The binder covers a mostly helical surface of the addiction module toxin RelE from the Microgenomates group, where hydrophobic side chains lie among charged and polar ones beside a short stretch of strand. The binder is a nanobody, and both chains are numbered sequentially, without an antibody numbering scheme. All structures and binding outcomes here are computed, and none has been measured.

Target sequence: MFKYEFTSKSLKQLRKLDRNIQFKIINKLDEICSHEKLSANANIEHLTNFKIGEYRTRIGNYRIIFDLENDTLVILKVGHRKDVYK

Starting nanobody: QVQLVESGGGLVQAGGSLRLSCAASGFTYKNRIYHWYRQAPGKEREWVAAIIVRFDITHYADSVKGRFTISRDNAKNTVYLQMNSLKPEDTAVYYCNVELGPGGKGRYNYWGQGTQVTVSS

In silico complex, binder last:
Amino acid sequence: MFKYEFTSKSLKQLRKLDRNIQFKIINKLDEICSHEKLSANANIEHLTNFKIGEYRTRIGNYRIIFDLENDTLVILKVGHRKDVYK
Amino acid sequence: QVQLVESGGGLVQAGGSLRLSCAASGFTYKNRIYHWYRQAPGKEREWVAAIIVRFDITHYADSVKGRFTISRDNAKNTVYLQMNSLKPEDTAVYYCNVELGPGGKGRYNYWGQGTQVTVSS
């Protein structure tokens, strides 16, 4: 099973989002971590040329950027697609 | 089996305080979003407060901000609602709710049976 961890920076980003988006992000991370393999999650993309992180998943116009460290998703950025790549 | 049990309700005079408890069992407590809702007779169920337990991130309805505090005790797998400065309009059955979603759906909500809070003037 996977775990996830926010950095202090990504947690601050989470706290700034509207509460319903916060709920969707937490529920999405719980969903992703409920599978035995990351590949079982249909909406995860491997980023090949971005220095901001290894993986991306989306919820509407919002994005979650993370690295995979062993069995832990390290959440690097969360936010609206207009802001998250900056 | 998922189970939520509310307690701590009762009769209290206006201006008083109560602390509600929601004891959770049958699932992994920590990575969850808990809500309190309330329903007065003849009214629709109203959202009151939420906590993202892992990060202690809290949200409140405007009608209860500054008077109610949602919190948790991870050792007891319990979420609390501290209700201060109670008003007669706070009279309702209070329900605990947790959002669970196996297989990525995130749309299964489990409800407790509720606890009655009555605030007399």
């Amino acid at each position: 099973m996977f775990k996830y961890e926010f950095t202090s920076k990504s947690l601050k980003q989470l706290r700034k989002l509207d509460r319903n988006i916060q709920f969707k992000i937490i529920n999405k991370l719980d969903e992703i971590c409920s599978h035995e393999k990351l590949s079982a999650n249909a909406n995860i993309e491997h980023l090949t040329n971005f220095k901001i992180g290894e993986y991306r998943t989306r919820i509407g116009n919002y994005r979650i950027i993370f690295d995979l460290e062993n069995d832990t998703l390290v959440i690097l950025k969360v936010g609206h697609r207009k802001d998250v790549y900056k | 089996q998922v189970q939520l049990v509310e307690s701590g309700g009762g009769l209290v005079q206006a201006g008083g305080s109560l602390r509600l408890s929601c004891a959770a069992s049958g699932f992994t407590y920590k990575n969850r979003i808990y809500h309190w809702y309330r329903q007065a007779p003849g009214k629709e169920r109203e959202w009151v407060a939420a906590i993202i337990v892992r990060f202690d991130i809290t949200h409140y309805a405007d009608s209860v901000k500054g008077r109610f505090t949602i919190s948790r005790d991870n050792a007891k797998n319990t979420v609390y609602l501290q209700m201060n400065s109670l008003k007669p309009e706070d009279t309702a059955v209070y329900y605990c709710n947790v959002e669970l979603g196996p297989g990525g759906k995130g749309r299964y909500n489990y409800w407790g049976q509720g606890t009655q809070v009555t605030v007399s003037s």

At the start, the binder's I33, H35, A50, I52 and H59 gather around target F23, with I33 and I52 also reaching target I26. Binder F55 lies against target Y4, F6, L11 and I26. Each mutant carries one or two swaps in the binder and is compared with the reference, the best design so far.

## Mutant 1: I33M and H59T

Introduce I33M in CDR1 and H59T in CDR2, and what you get is a steep decline in predicted binding. In the reference, I33 rests on target F23 and I26, while H59 lies against target R19 and F23 and hydrogen-bonds to Q22. The mutant cannot be placed reliably on the target, and either swap could be responsible.

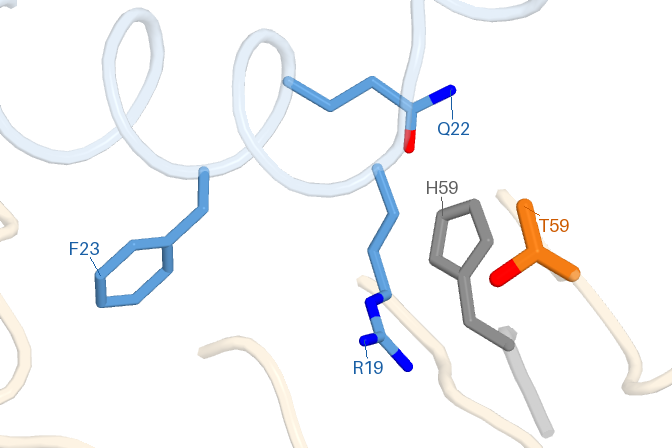
H59T is shown with the old side chain in gray, the new one in orange, and target R19, Q22 and F23 in blue. Here and below, any dashes link polar atoms that lie close in one sampled model; the text follows the consensus of the predictions, so the two can differ.

## Mutant 2: I52V and F55I

The binder bearing I52V and F55I, both in CDR2, is predicted to fall far short of the reference. I52 normally meets target F23 and I26, and the F55 ring spans the strand and helical residues. No dependable complex emerges, perhaps because the smaller side chains leave this hydrophobic surface poorly covered.

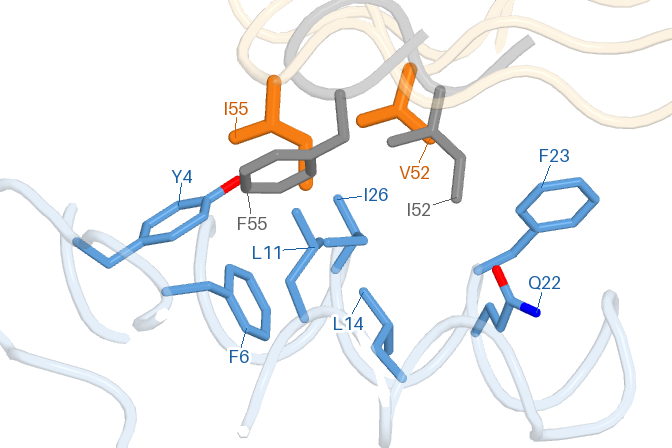
F55I and I52V appear with target Y4, F6, L11, F23 and I26.

## Mutant 3: H59E

The H59E change badly hurts predicted binding. Histidine contacts target R19, Q22 and F23, whereas the glutamate mutant has no convincing placement. An acid might seem a good partner for R19, but it probably cannot replace a ring that offers both a flat surface and a hydrogen bond.

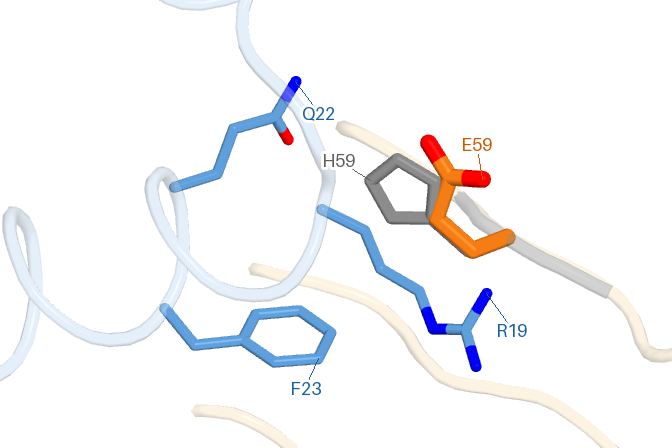
H59E is laid onto the earlier design's pose beside target R19, Q22 and F23.

## Mutant 4: R32P

Introduce R32P in CDR1 and the result is an improvement in predicted binding. Neither side chain holds a lasting contact with the target. Elsewhere, binder I57 gains target L14 and binder R107 gains target N27, while binder I52 and H59 lose target I26 and F23, respectively. Proline may act indirectly by restricting the loop's shape. This mutant becomes the reference.

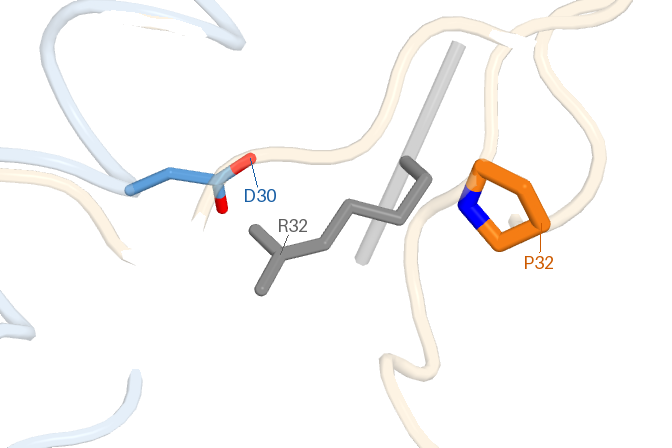
R32P is shown with target D30.

## Mutant 5: F55L and G103K

The binder bearing F55L and G103K is computed to underperform the reference by a wide margin. F55 now touches target Y4, F6, L11, L14 and I26, while G103 in CDR3 only grazes target S34. The mutant's position is uncertain. Losing the aromatic ring is a plausible cause, although the lysine may contribute.

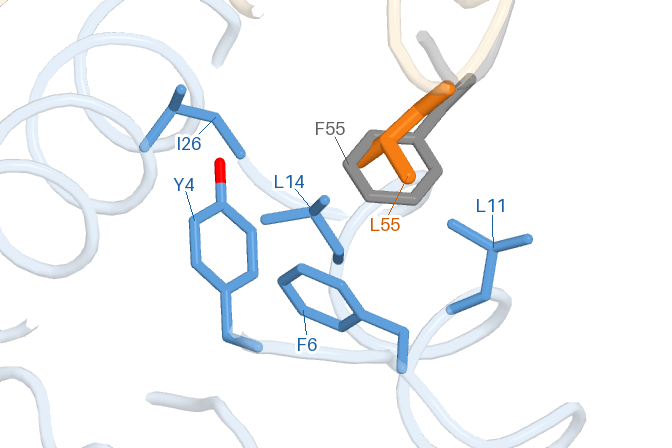
F55L appears among target Y4, F6, L11, L14 and I26.

## Mutant 6: E99F

The E99F change in CDR3 is roughly neutral for predicted binding. Glutamate only brushes target N27 in the reference. Phenylalanine settles against it, but binder R107 loses its own contact there, so one interaction may simply replace another. The swap is not kept.

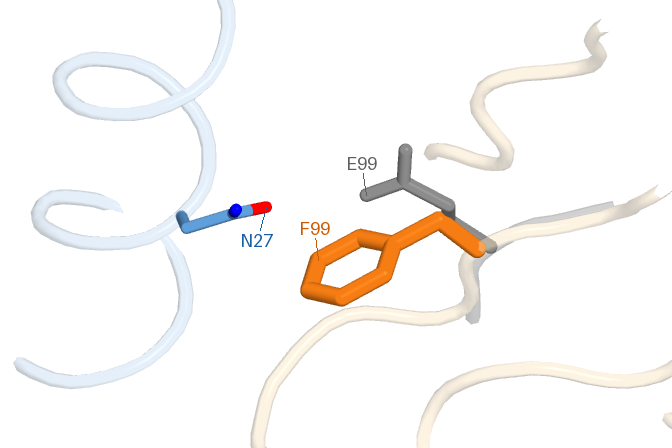
E99F is shown beside target N27.

## Mutant 7: K105E

Introduce K105E in CDR3 and there is no clear shift in predicted binding. Neither residue engages the target consistently, which probably explains why reversing the charge matters so little. The reference keeps K105.

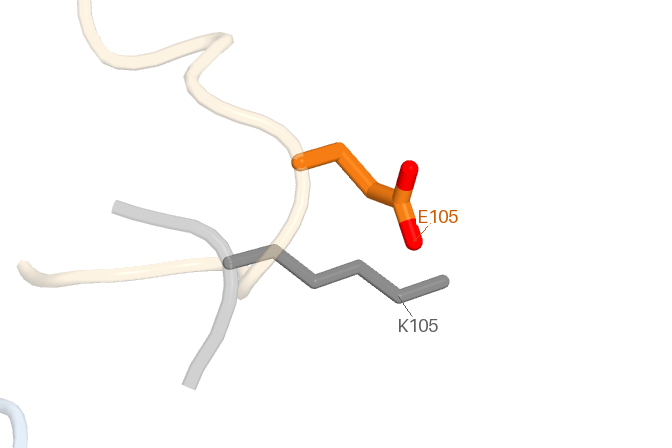
K105E is shown with no target residue close enough to draw.

## Mutant 8: K30S and Y34M

The binder bearing K30S and Y34M, both in CDR1, is predicted to outperform the reference. Neither position maintains contact with the target before or after. Binder I52 regains target I26, and binder R54 stops leaning on target Y4. These small shifts do not clearly explain the gain, and neither swap can be credited alone. Both are carried forward.

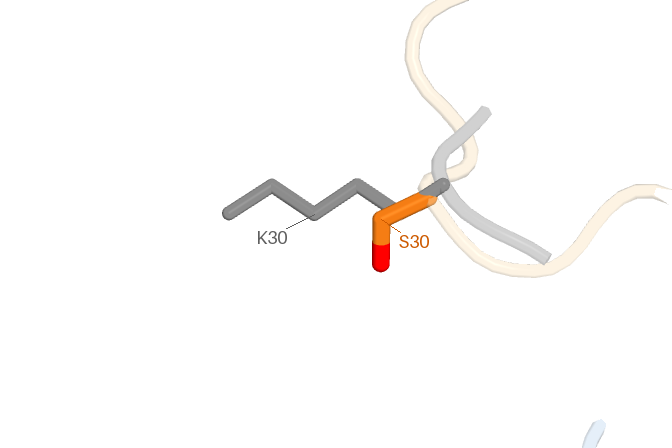
K30S appears without any target residue near enough to draw.

## Mutant 9: I57K and G104H

Together, the I57K and G104H changes sharply hurt predicted binding. I57 in CDR2 sits against target L14 and R15, and G104 in CDR3 skims target E31. The mutant yields no trustworthy complex. A lysine beside the positively charged R15 may be unfavorable, though replacing the glycine could also strain its loop.

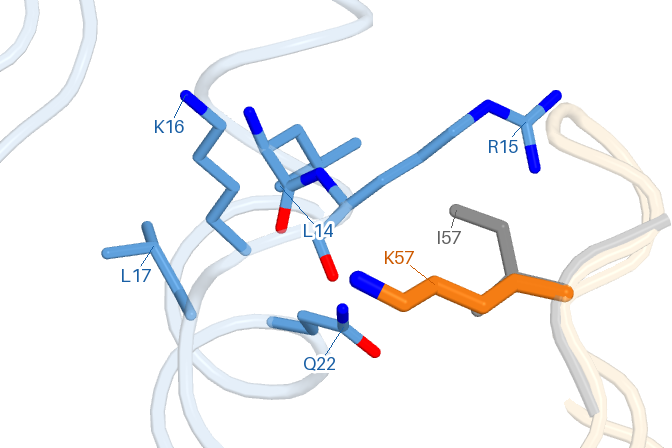
I57K is overlaid on the earlier design's pose with target L14, R15, K16, L17 and Q22.

## Mutant 10: N31K and I52Q

Introduce N31K and I52Q and predicted binding drops steeply. In the reference, N31 in CDR1 hydrogen-bonds to target Y4, and I52 covers target F23 and I26. The mutant has no well-defined placement. The pair may both disturb that hydrogen bond and put a polar amide against a nonpolar patch.

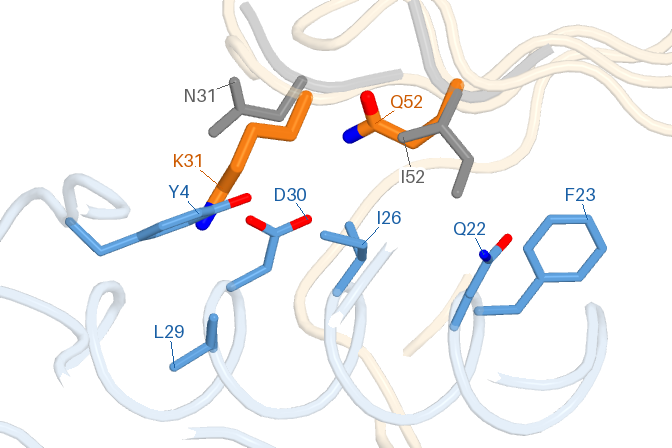
N31K and I52Q are laid onto the earlier design's pose near target Y4, F23, I26 and D30.

## Mutant 11: I52T

The binder bearing I52T alone is predicted to perform far below the reference. Isoleucine's contacts with target F23 and I26 give way to an unresolved interface. Threonine keeps the branched shape but is smaller and carries a hydroxyl, which suggests that this position needs hydrophobic bulk.

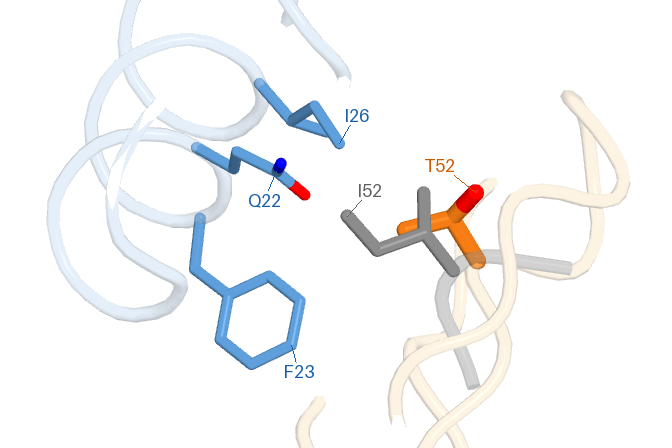
I52T is shown with target Q22, F23 and I26.

## Mutant 12: E99I

The E99I change is about neutral for computed binding. Glutamate's marginal contact with target N27 disappears, while binder A50 meets target F23 and binder G103 gains a backbone hydrogen bond to target S34. Taken with E99F, this suggests that position 99 contributes little. The reference is unchanged.

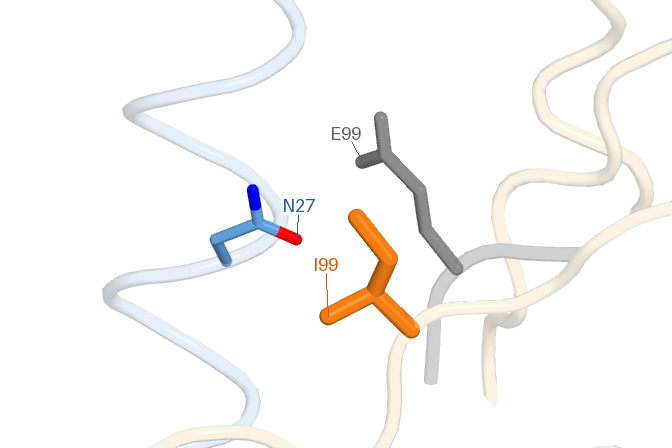
E99I appears with target N27.

## Mutant 13: P32K and F55Y

Introduce P32K and F55Y and what you get is better predicted binding. Where proline had no lasting contact, K32 lies against target D30 and forms a salt bridge with it. Y55 retains the contacts with target F6 and L11 and the backbone hydrogen bond to R15. It gives up target Y4 and I26 but hydrogen-bonds to the F6 backbone, presumably through its new hydroxyl.

Binder N31 also gains a backbone hydrogen bond to target Y4, and binder A50 reaches target F23. Binder R54 loses its bonds to target Y4 and E5, and binder I57 leaves target L14. Either swap could drive the improvement, and both enter the reference.

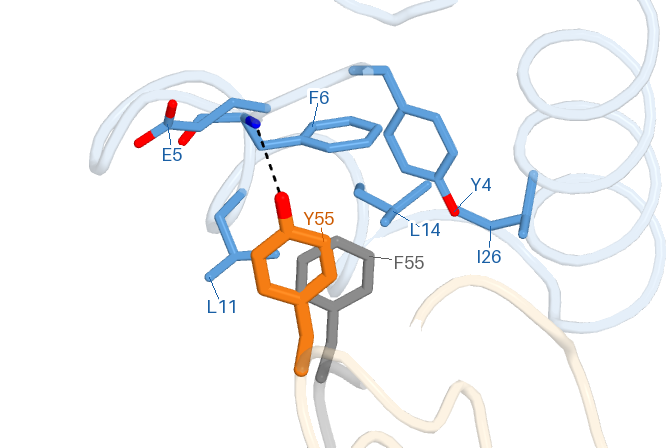
F55Y is shown among target Y4, E5, F6, L11, L14 and I26.

## Mutant 14: I52N and R107D

The binder bearing I52N and R107D is expected to trail the reference badly. I52 rests on target I26, and R107 in CDR3 now hydrogen-bonds to target N27 and forms a salt bridge with target D30. No reliable complex is obtained. Asparagine probably suits the hydrophobic patch poorly, and aspartate may repel D30.

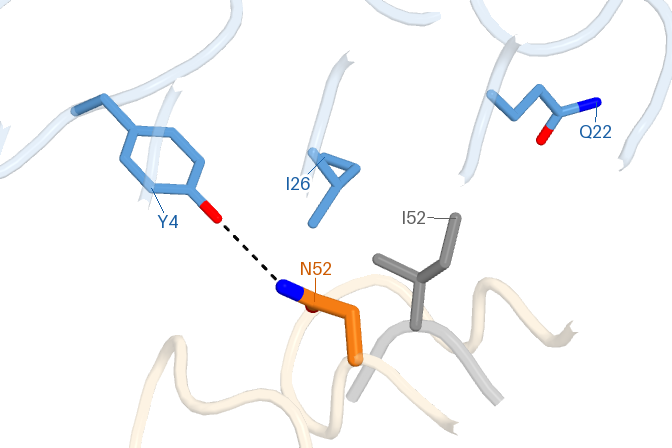
I52N appears with target Y4, Q22 and I26.

## Mutant 15: I33W and A50Y

The I33W and A50Y changes greatly weaken predicted binding. I33 and the CDR2 residue A50 both touch target F23, and I33 also meets target I26. The mutant finds no settled position, possibly because two large rings overcrowd the space around F23.

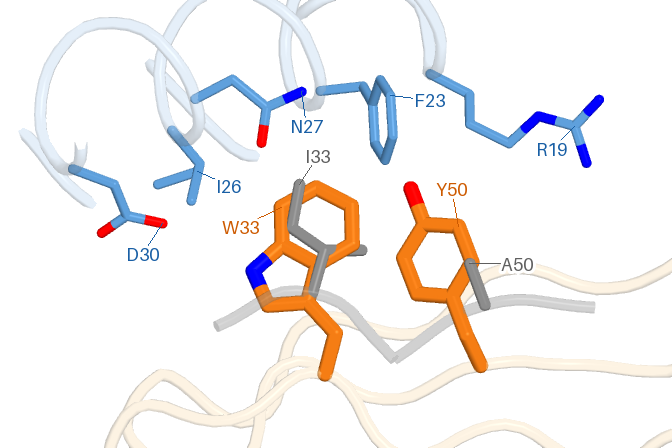
I33W and A50Y are shown with target R19, F23, I26, N27 and D30.

## Mutant 16: Y55D and R107K

Introduce Y55D and R107K and the result is a large loss of predicted binding. The mutant's interface cannot be modelled with confidence. Aspartate lacks the ring that covers target F6 and L11, while lysine keeps the positive charge but may not engage target N27 and D30 together as arginine does. Their effects cannot be separated.

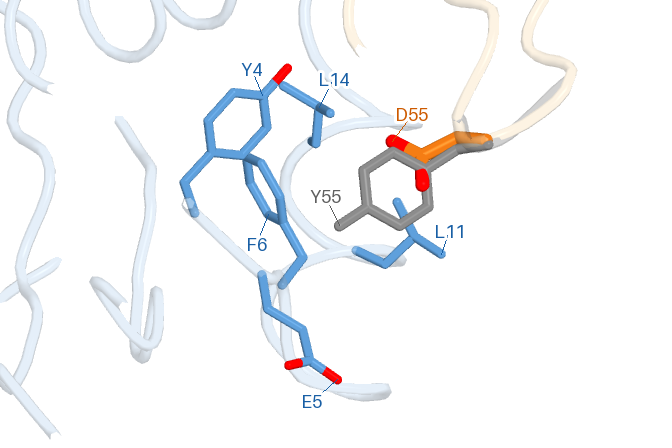
Y55D is overlaid on the earlier design's pose with target Y4, E5, F6, L11 and L14.

## Mutant 17: H59Q and G101Y

The binder bearing H59Q and G101Y is predicted to underperform the reference heavily. Q59 still lies against target R19 and F23, but its hydrogen bond moves from Q22 to N20. In CDR3, Y101 hydrogen-bonds to target N27 and touches target D30, E31 and S34, where glycine had no regular partner.

Binder R54 regains target E5, and binder I57 reaches target R19 and F23. However, binder H35 and W47 lose target F23 and R19, respectively, and binder R107 loses its hydrogen bond to target N27. The new contacts apparently do not compensate for those displaced.

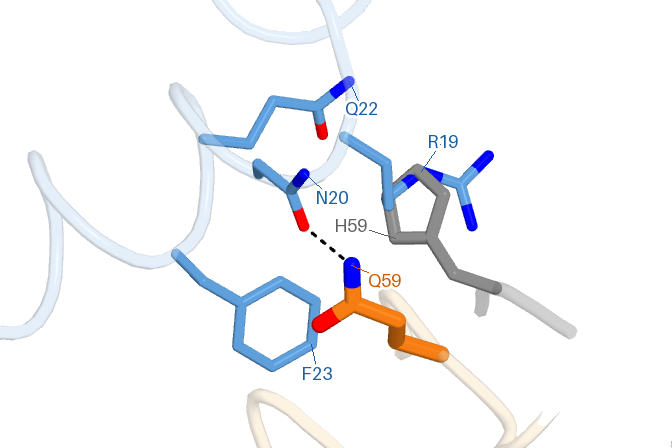
H59Q appears beside target R19, N20, Q22 and F23.

## Mutant 18: I52P and R107Y

The I52P and R107Y changes severely hurt modelled binding. The original residues link the binder to target I26, N27 and D30, and the mutant has no credible placement. Proline may distort CDR2, and tyrosine cannot supply arginine's salt bridge, so either could account for the loss.

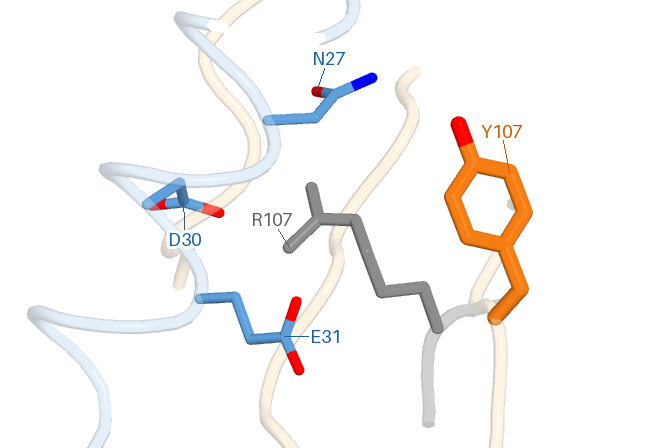
R107Y is laid onto the earlier design's pose with target N27, D30 and E31.

## Mutant 19: I52E and Y55W

Introduce I52E and Y55W and predicted binding declines sharply. The binder shifts on the target. E52 still touches target I26 and forms a salt bridge with target R15, but W55 only grazes target F6 and R15, without tyrosine's hydrogen bonds. Binder N31 lets go of target Y4, and binder H59 loses its hydrogen bond to target Q22. The new charge or the larger ring may push the interface out of register.

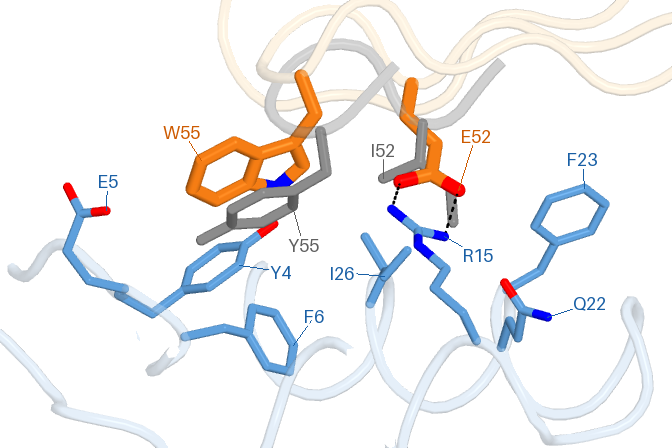
Y55W and I52E are shown with target Y4, F6, R15, Q22, F23 and I26.

## The resulting design

The best design is mutant 13, which differs from the start by K30S, R32K, Y34M and F55Y. Its predicted binding is far better than that of the starting nanobody, and its interface is modelled with confidence.

Final nanobody: QVQLVESGGGLVQAGGSLRLSCAASGFTYSNKIMHWYRQAPGKEREWVAAIIVRYDITHYADSVKGRFTISRDNAKNTVYLQMNSLKPEDTAVYYCNVELGPGGKGRYNYWGQGTQVTVSS

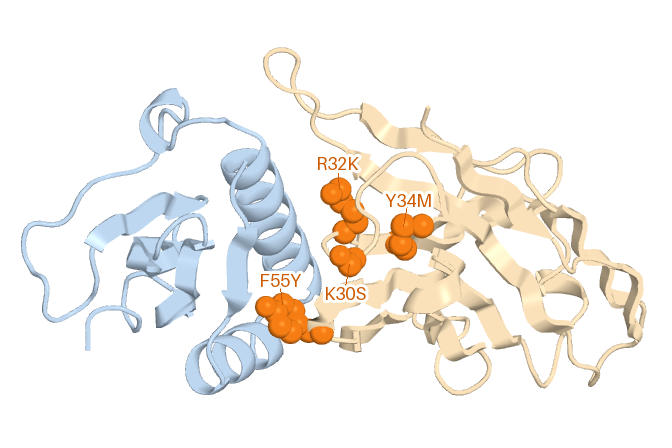
The whole final complex is shown with the target in pale blue, the binder in pale orange and the side chains that differ from the start as orange spheres.

The predictions favor a close-fitting, largely hydrophobic cover for target F23 and I26, supplied by binder I33, H35, A50, I52 and the framework residue W47. They also favor histidine at binder position 59, against target R19, Q22 and F23. The evidence is most direct for I52 and H59, where single swaps cause large predicted losses.

Toward the strand, the preferred designs have phenylalanine or tyrosine at binder position 55, with tyrosine able to bond to the target F6 backbone. Binder N31 holds target Y4, and binder I57 rests on target R15. Positive side chains suit target D30, which pairs with binder K32 and R107. These preferences rest on contacts and paired swaps, so they are less certain.

Binder positions 99 and 105 tolerate the swaps tried. The predictions argue against a polar or smaller residue at 52 and an acid at 59. More tentatively, they also disfavor large rings at 33 and 50, tryptophan or a nonaromatic residue at 55, lysine at 57, and replacing the arginine at 107.